Substitutions in a nanobody against a VRR-NUC domain protein

The target was a VRR-NUC domain-containing protein, and the binder was a nanobody, numbered here sequentially along its chain.

Target sequence: MAAEKKFENEIKKFLSDLPHTWFFKYWAGPYSKSGIPDIIACVDGHFVGIEVKAPNGKPSELQKRNVRLIQECRGLGYILYPKDFEQFKKDMWELLNG

Starting nanobody: QVQLQESGGGLVQAGGSLRLSCAASGSISSNNAMGWYRQAPGKEREFVAAILGSEFTFYADSVKGRFTISRDNAKNTVYLQMNSLKPEDTAVYYCAVLRPRRGGSSYWGQGTQVTVSS

Predicted starting complex, target first:
Amino acid sequence: MAAEKKFENEIKKFLSDLPHTWFFKYWAGPYSKSGIPDIIACVDGHFVGIEVKAPNGKPSELQKRNVRLIQECRGLGYILYPKDFEQFKKDMWELLNG
Amino acid sequence: QVQLQESGGGLVQAGGSLRLSCAASGSISSNNAMGWYRQAPGKEREFVAAILGSEFTFYADSVKGRFTISRDNAKNTVYLQMNSLKPEDTAVYYCAVLRPRRGGSSYWGQGTQVTVSS
Repeated sequence: MAAEKKFENEIKKFLSDLPHTWFFKYWAGPYSKSGIPDIIACVDGHFVGIEVKAPNGKPSELQKRNVRLIQECRGLGYILYPKDFEQFKKDMWELLNG
Repeated sequence: QVQLQESGGGLVQAGGSLRLSCAASGSISSNNAMGWYRQAPGKEREFVAAILGSEFTFYADSVKGRFTISRDNAKNTVYLQMNSLKPEDTAVYYCAVLRPRRGGSSYWGQGTQVTVSS
């Protein structure tokens, strides 16, 4: 929990520095669709959904399904662990520097 | 609107070091992200390193641990310290400012040649 929140804050700080990027933390209510990624972003017109995980976190089947569906719609869906953050940053940089 | 001037390239023996500089002028701020790319003959231009306005840095795997990007915001200058150079680092190195204007493109320098002899 503390590690996941710390990592989430790092991701949000990074996204805040990117040009042409808009994002928000998704907060589900009791009637909301389940398994929606924690952070939703538009990066230079691309839909980016990020499910944030602590190093030992396990995504639910619903979280995995939503990330896959985003990818099938030509969006960028991530289940993102701290070890993946470096590559995620490069991906966003390459998206913007196209 | 934004002009970039690279310097510091040259010929160096393997294992040596070089420091590249990129001075930015024009419509640019310390919040703009800047980075380095390189292009070897016959290869596509590849990402080397970037530094964001918040001073987050990140690197291509091939240079991590050997290269360090840094920034002097007072001079609008970004640096690339290149240590433990290898012949495969031989390339033209380009400085870039990542899309500093809404709706605009990135800006690129003219490049500086780095040649690493074995």

The site spanned two helical stretches of the target, Glu10 to Asp17 and Phe85 to Asn97, along with loop residues Leu18, Pro19, His20 and Asp44. All structures were predicted, and every outcome came from comparing modelled interfaces, with nothing measured.

The first round made F58D in CDR2, where the phenylalanine lay against target Lys89, Lys90 and Trp93. With this substitution, predicted binding weakened sharply, and the model could not place the nanobody reliably. A carboxylate might seem to suit two lysines, but it probably could not replace a ring covering their aliphatic stems and the indole.

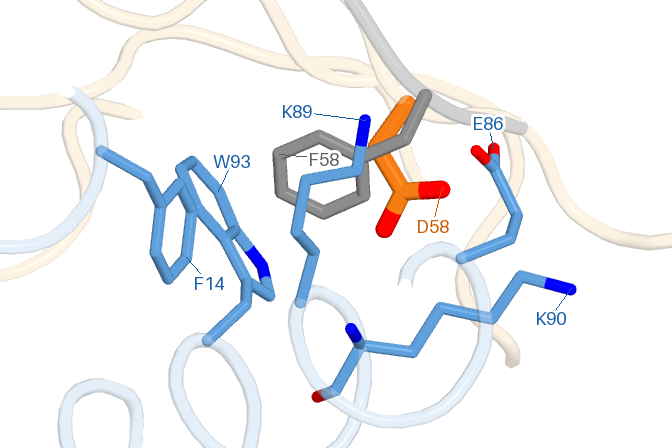
F58D laid onto the earlier pose near target Lys89, Lys90 and Trp93, with the old side chain gray, the new one orange and target residues blue. These views use one predicted model apiece and draw its polar contacts as dashes; the text follows the consensus of the predictions, so the two can differ.

Next came R99K in CDR3. The arginine touched target His20 and Leu96 and formed a salt bridge with Asp44. The modelled association improved, making this the current lead. Lysine kept the salt bridge and the His20 contact and hydrogen-bonded to the Leu96 backbone, so a compact charged tip may fit better here. Contacts also shifted elsewhere, with binder Tyr37 losing its hold on target Trp93.

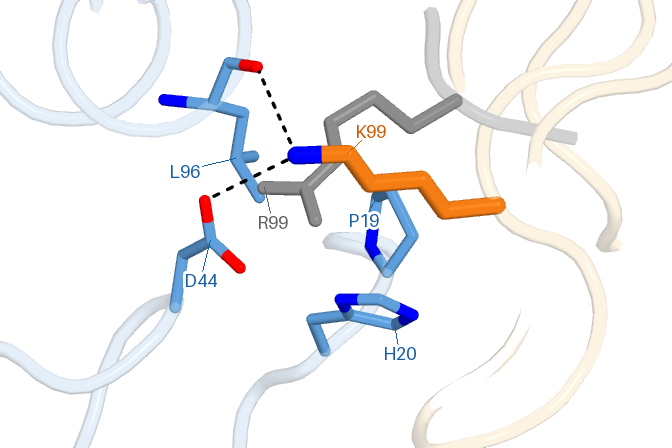
R99K with target His20, Asp44 and Leu96.

F58T replaced a ring that now touched target Phe14, Lys89 and Trp93. The predicted verdict was much worse, with no dependable pose. In this background, threonine apparently could not make up for the lost aromatic packing.

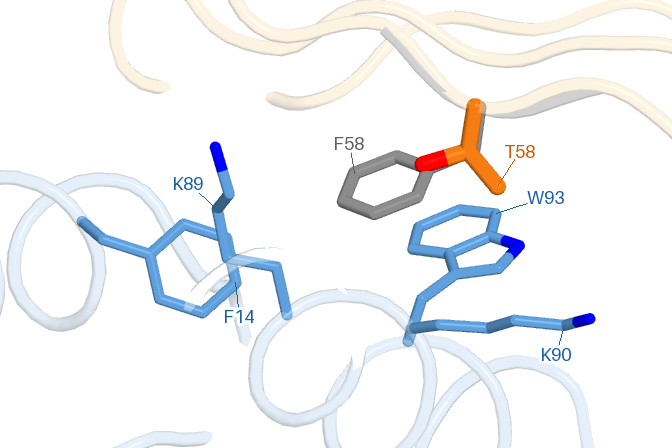
F58T laid onto the earlier pose near target Phe14, Lys89 and Trp93.

F58Q put a longer polar side chain in place of the same ring. It pushed computed binding far downward and left the pose uncertain. Extra reach without a broad nonpolar face was seemingly no help.

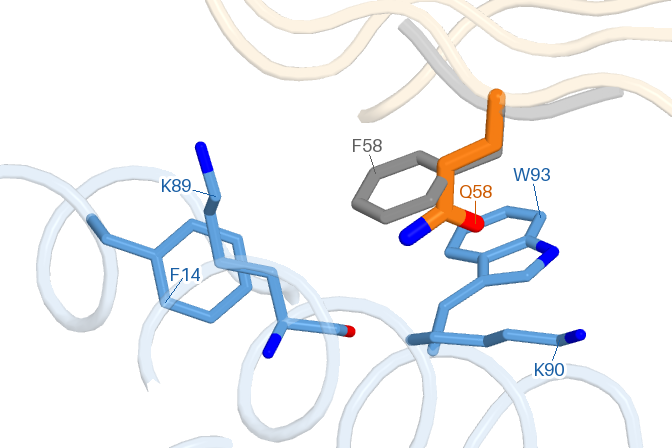
F58Q laid onto the earlier pose near target Phe14, Lys89 and Trp93.

F56I changed another CDR2 phenylalanine, which rested on target Phe14, Asp17 and Lys89. The variant was predicted to be a much weaker binder than the current lead and had no convincing placement. Isoleucine is hydrophobic too, so the ring's flat shape and reach probably mattered.

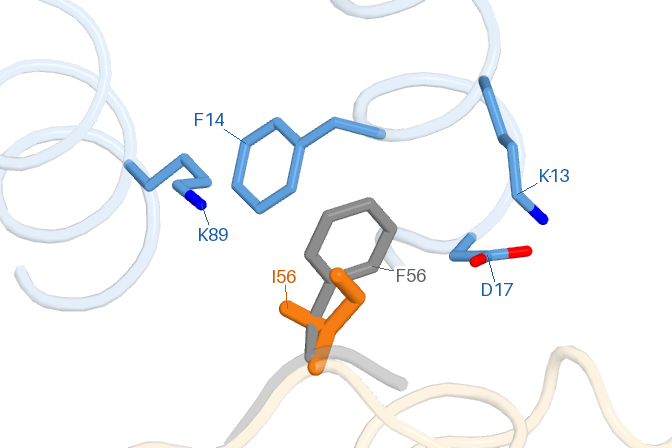
F56I laid onto the earlier pose near target Phe14, Asp17 and Lys89.

S54D/F56Y added a hydroxyl to that ring and replaced a CDR2 serine that only grazed target Lys13 and Asp17. When the pair was introduced, predicted binding fell steeply and no reliable complex emerged. The aspartate may have been repelled by Asp17, or the hydroxyl poorly accommodated; the effects could not be separated.

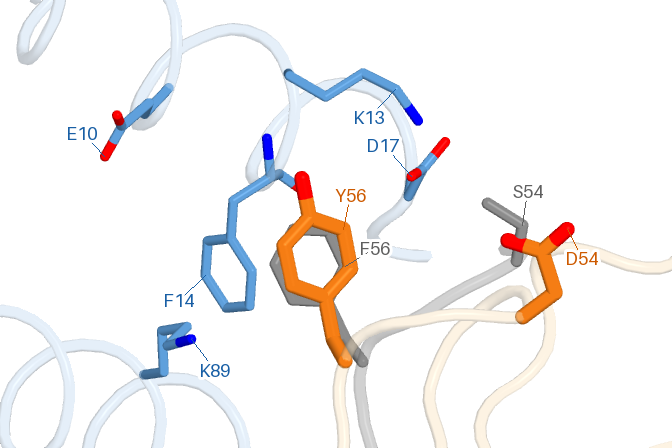
S54D/F56Y with target Lys13, Phe14, Asp17 and Lys89.

L52F enlarged a CDR2 leucine in contact with target Asp17, Leu18 and Trp93. The computed association strengthened, and the variant became the current lead, carrying Lys99 with it. The new ring packed against Phe14, Leu18 and Trp93, plausibly filling the hydrophobic patch between the helices more completely. Binder Tyr37 also regained its packing and hydrogen bond with target Trp93.

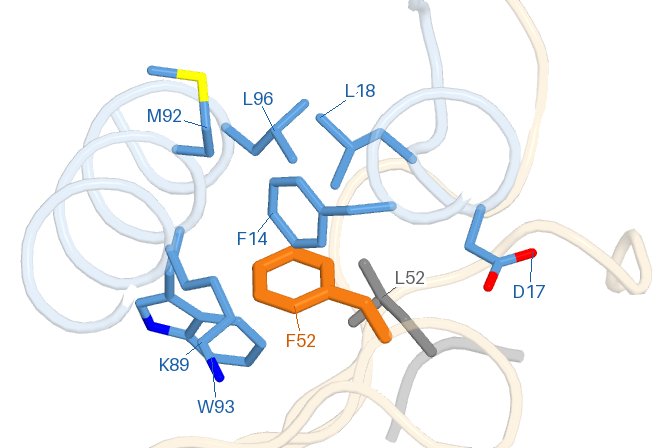
L52F with target Phe14, Asp17, Leu18 and Trp93.

F52R/S106Y exchanged that ring for arginine and enlarged a CDR3 serine that just brushed target Leu96. The modelled result was far worse, without a trustworthy pose. A charge in the hydrophobic patch was the likelier cause, although this round could not exclude the tyrosine.

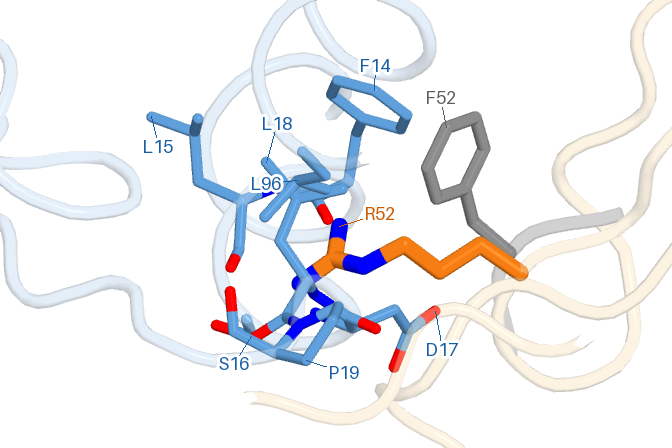
F52R laid onto the earlier pose near target Phe14, Asp17 and Leu18.

N31R/F58R replaced CDR1 Asn31, which touched target Asp17, and Phe58, which lay on target Lys89, Lys90 and Trp93. Together they drove predicted binding far down, and the placement became unreliable. An arginine facing two lysines looked like the greater liability.

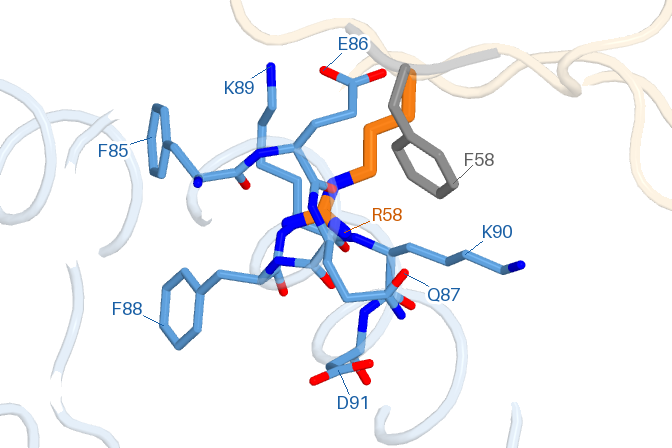
F58R laid onto the earlier pose near target Glu86, Lys89 and Lys90.

N31R was then made alone, again replacing the asparagine beside target Asp17. It was predicted to bind about as well as the current lead and was not kept. The arginine hydrogen-bonded to the target backbone at Leu15, Ser16, Leu18 and Thr21, perhaps for no net gain because exposed bonds compete with water. Its tolerance pointed to F58R as the trouble in the preceding pair.

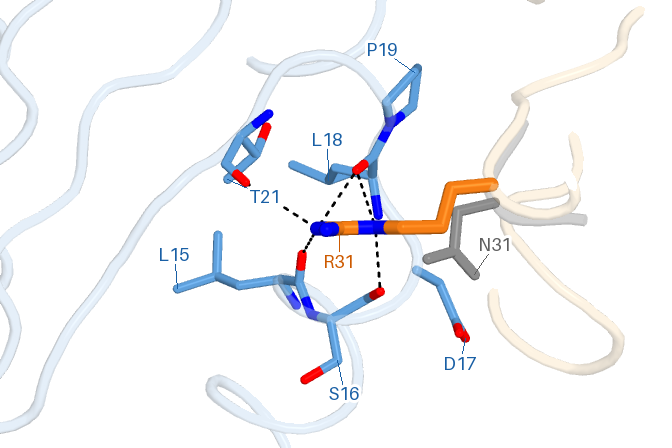
N31R with target Leu15, Ser16, Asp17, Leu18 and Thr21.

F56S removed a ring that by now touched target Glu10, Lys13, Phe14 and Phe85. Predicted binding was greatly weakened. Serine still touched Phe14 and hydrogen-bonded to Asp17, but this apparently did not repay the lost packing. Some CDR3 contacts with target His20 and Leu96 also disappeared.

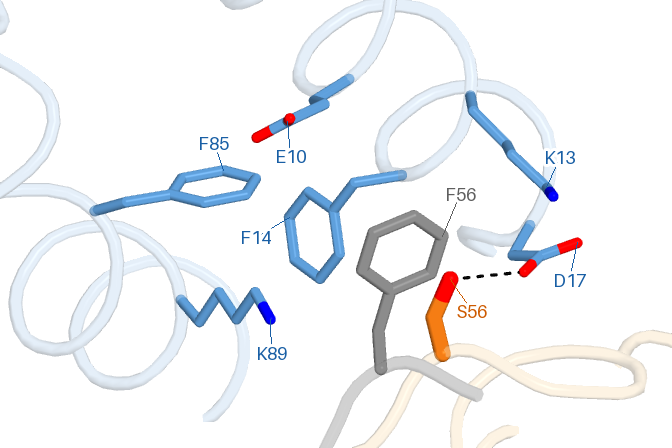
F56S with target Glu10, Lys13, Phe14, Asp17 and Phe85.

F58T/R102P replaced the ring on target Lys89, Lys90 and Trp93 together with a CDR3 arginine that only skimmed target His20. The modelled association improved, and both substitutions entered the current lead. Thr58 hydrogen-bonded to the side chain and backbone of target Glu86 while packing on both lysines; Pro102 remained marginal to the interface.

F58T alone had fared badly when binder position 52 was leucine. Phe52 may have made the second ring dispensable, or proline may have stiffened CDR3, but neither substitution in the pair could be credited separately.

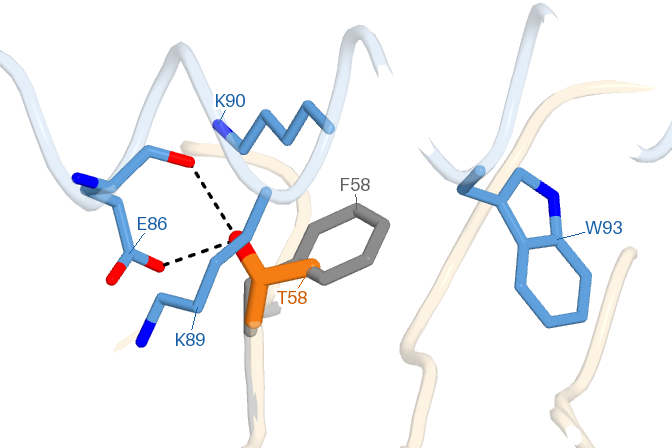
F58T with target Glu86, Lys89, Lys90 and Trp93.

N31R/F56S replaced the asparagine on target Asp17 and the ring spanning target Glu10, Lys13, Phe14, Phe85 and Lys89. The computed verdict was worse. Arg31 scarcely reached Asp17, while Ser56 hydrogen-bonded to it and touched Phe14. New backbone hydrogen bonds from CDR2 to Asp17 did not compensate. Given the earlier single substitutions, losing the ring was the probable cause.

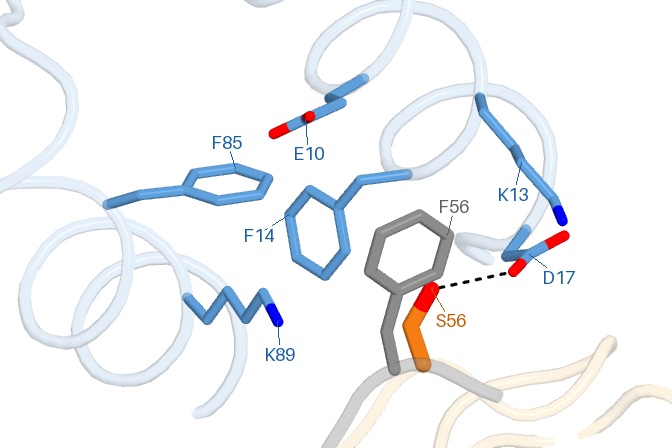
F56S with target Lys13, Phe14, Asp17, Phe85 and Lys89.

F52R on its own removed the ring lying among target Phe14, Leu18, Lys89 and Trp93. It sent predicted binding sharply downward, with no credible pose. Arginine was thus damaging even without S106Y, consistent with the cost of burying a charge in a nonpolar patch.

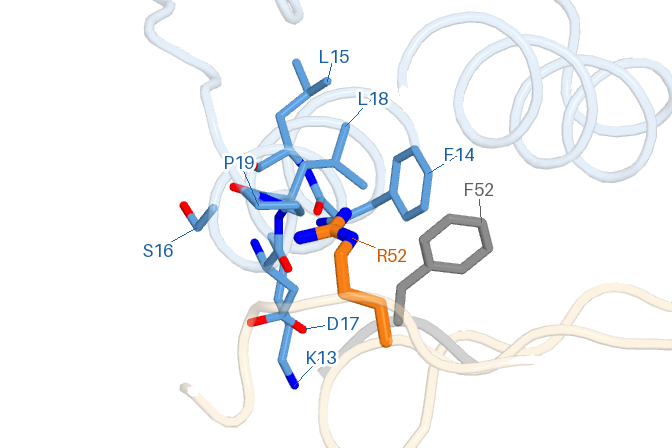
F52R laid onto the earlier pose near target Phe14, Asp17 and Leu18.

T58R replaced the threonine that hydrogen-bonded to target Glu86 and touched Lys89 and Lys90. The variant was modelled as a far weaker binder and could not be positioned with confidence. Although arginine could in principle pair with Glu86, its bulk and charge probably sat badly beside the lysines.

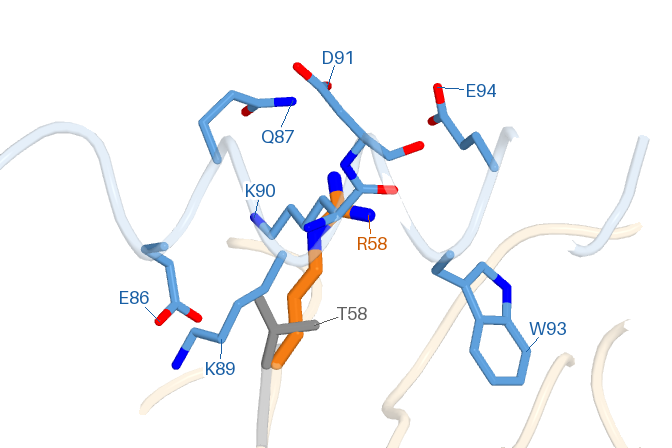
T58R laid onto the earlier pose near target Glu86, Lys89 and Lys90.

F52Y added a hydroxyl to the ring packed against target Phe14, Leu18, Lys89 and Trp93. With it, predicted binding dropped heavily and the pose was no longer well defined. The patch presumably offered the hydroxyl neither room nor a hydrogen-bonding partner.

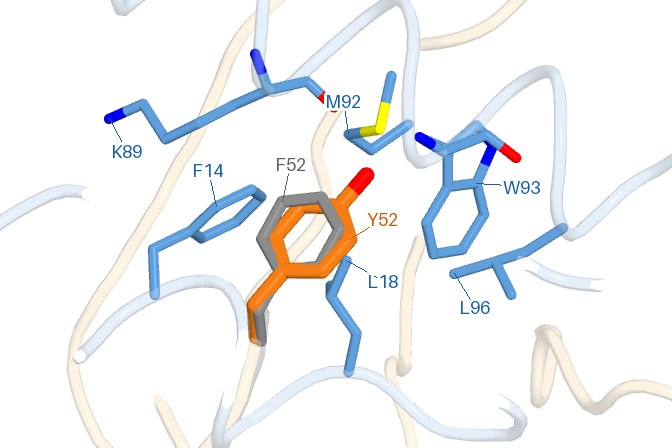
F52Y laid onto the earlier pose near target Phe14, Leu18, Lys89 and Trp93.

A33V enlarged a CDR1 alanine lying against target Trp93. The computed association deteriorated badly, with no secure placement. The added methyl groups probably crowded the indole, which several neighbouring binder residues also touched.

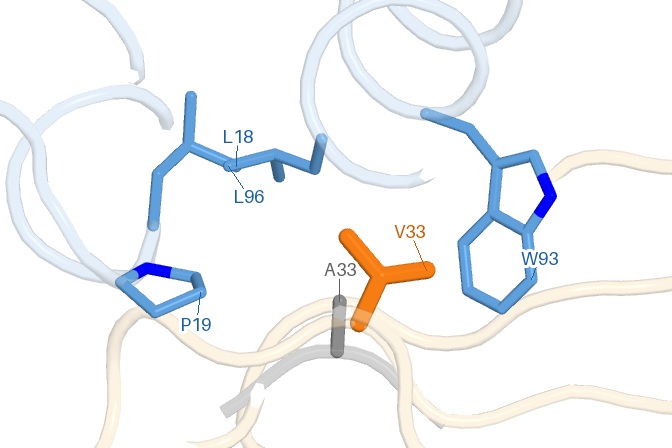
A33V laid onto the earlier pose near target Pro19, Trp93 and Leu96.

The best design overall carried L52F/F58T/R99K/R102P. It was predicted to bind far better than the starting nanobody, with a confidently modelled interface.

Final nanobody: QVQLQESGGGLVQAGGSLRLSCAASGSISSNNAMGWYRQAPGKEREFVAAIFGSEFTTYADSVKGRFTISRDNAKNTVYLQMNSLKPEDTAVYYCAVLKPRPGGSSYWGQGTQVTVSS

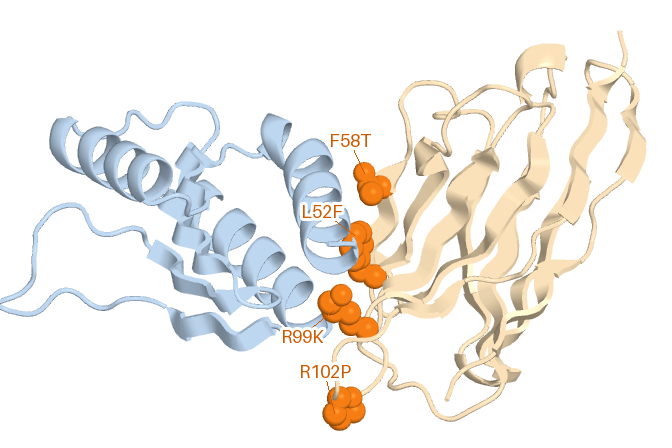
The final complex, with the target pale blue, the binder pale orange and side chains that differ from the start as orange spheres.

The predictions favored a binder built around target Trp93, enclosed by Ala33, Tyr37, Phe47, Ala50, Phe52 and Leu98. Binder position 33 did better small. Position 52 needed a nonpolar side chain, with phenylalanine ahead of leucine, and position 56 preferred phenylalanine across target Phe14 and its neighbours. Position 58 suited phenylalanine, or threonine bonding to target Glu86 when Phe52 and Pro102 were present.

Around this core, the models favored lysine at binder position 99, paired with target Asp44 and the Leu96 backbone. They also retained a framework salt bridge from binder Asp61 to target Lys90, which no round tested. They argued against charge or a hydroxyl at 52, charge at 58, extra bulk at 33, and trading the ring at 56 for an aliphatic side chain or for hydrogen bonds at the rim.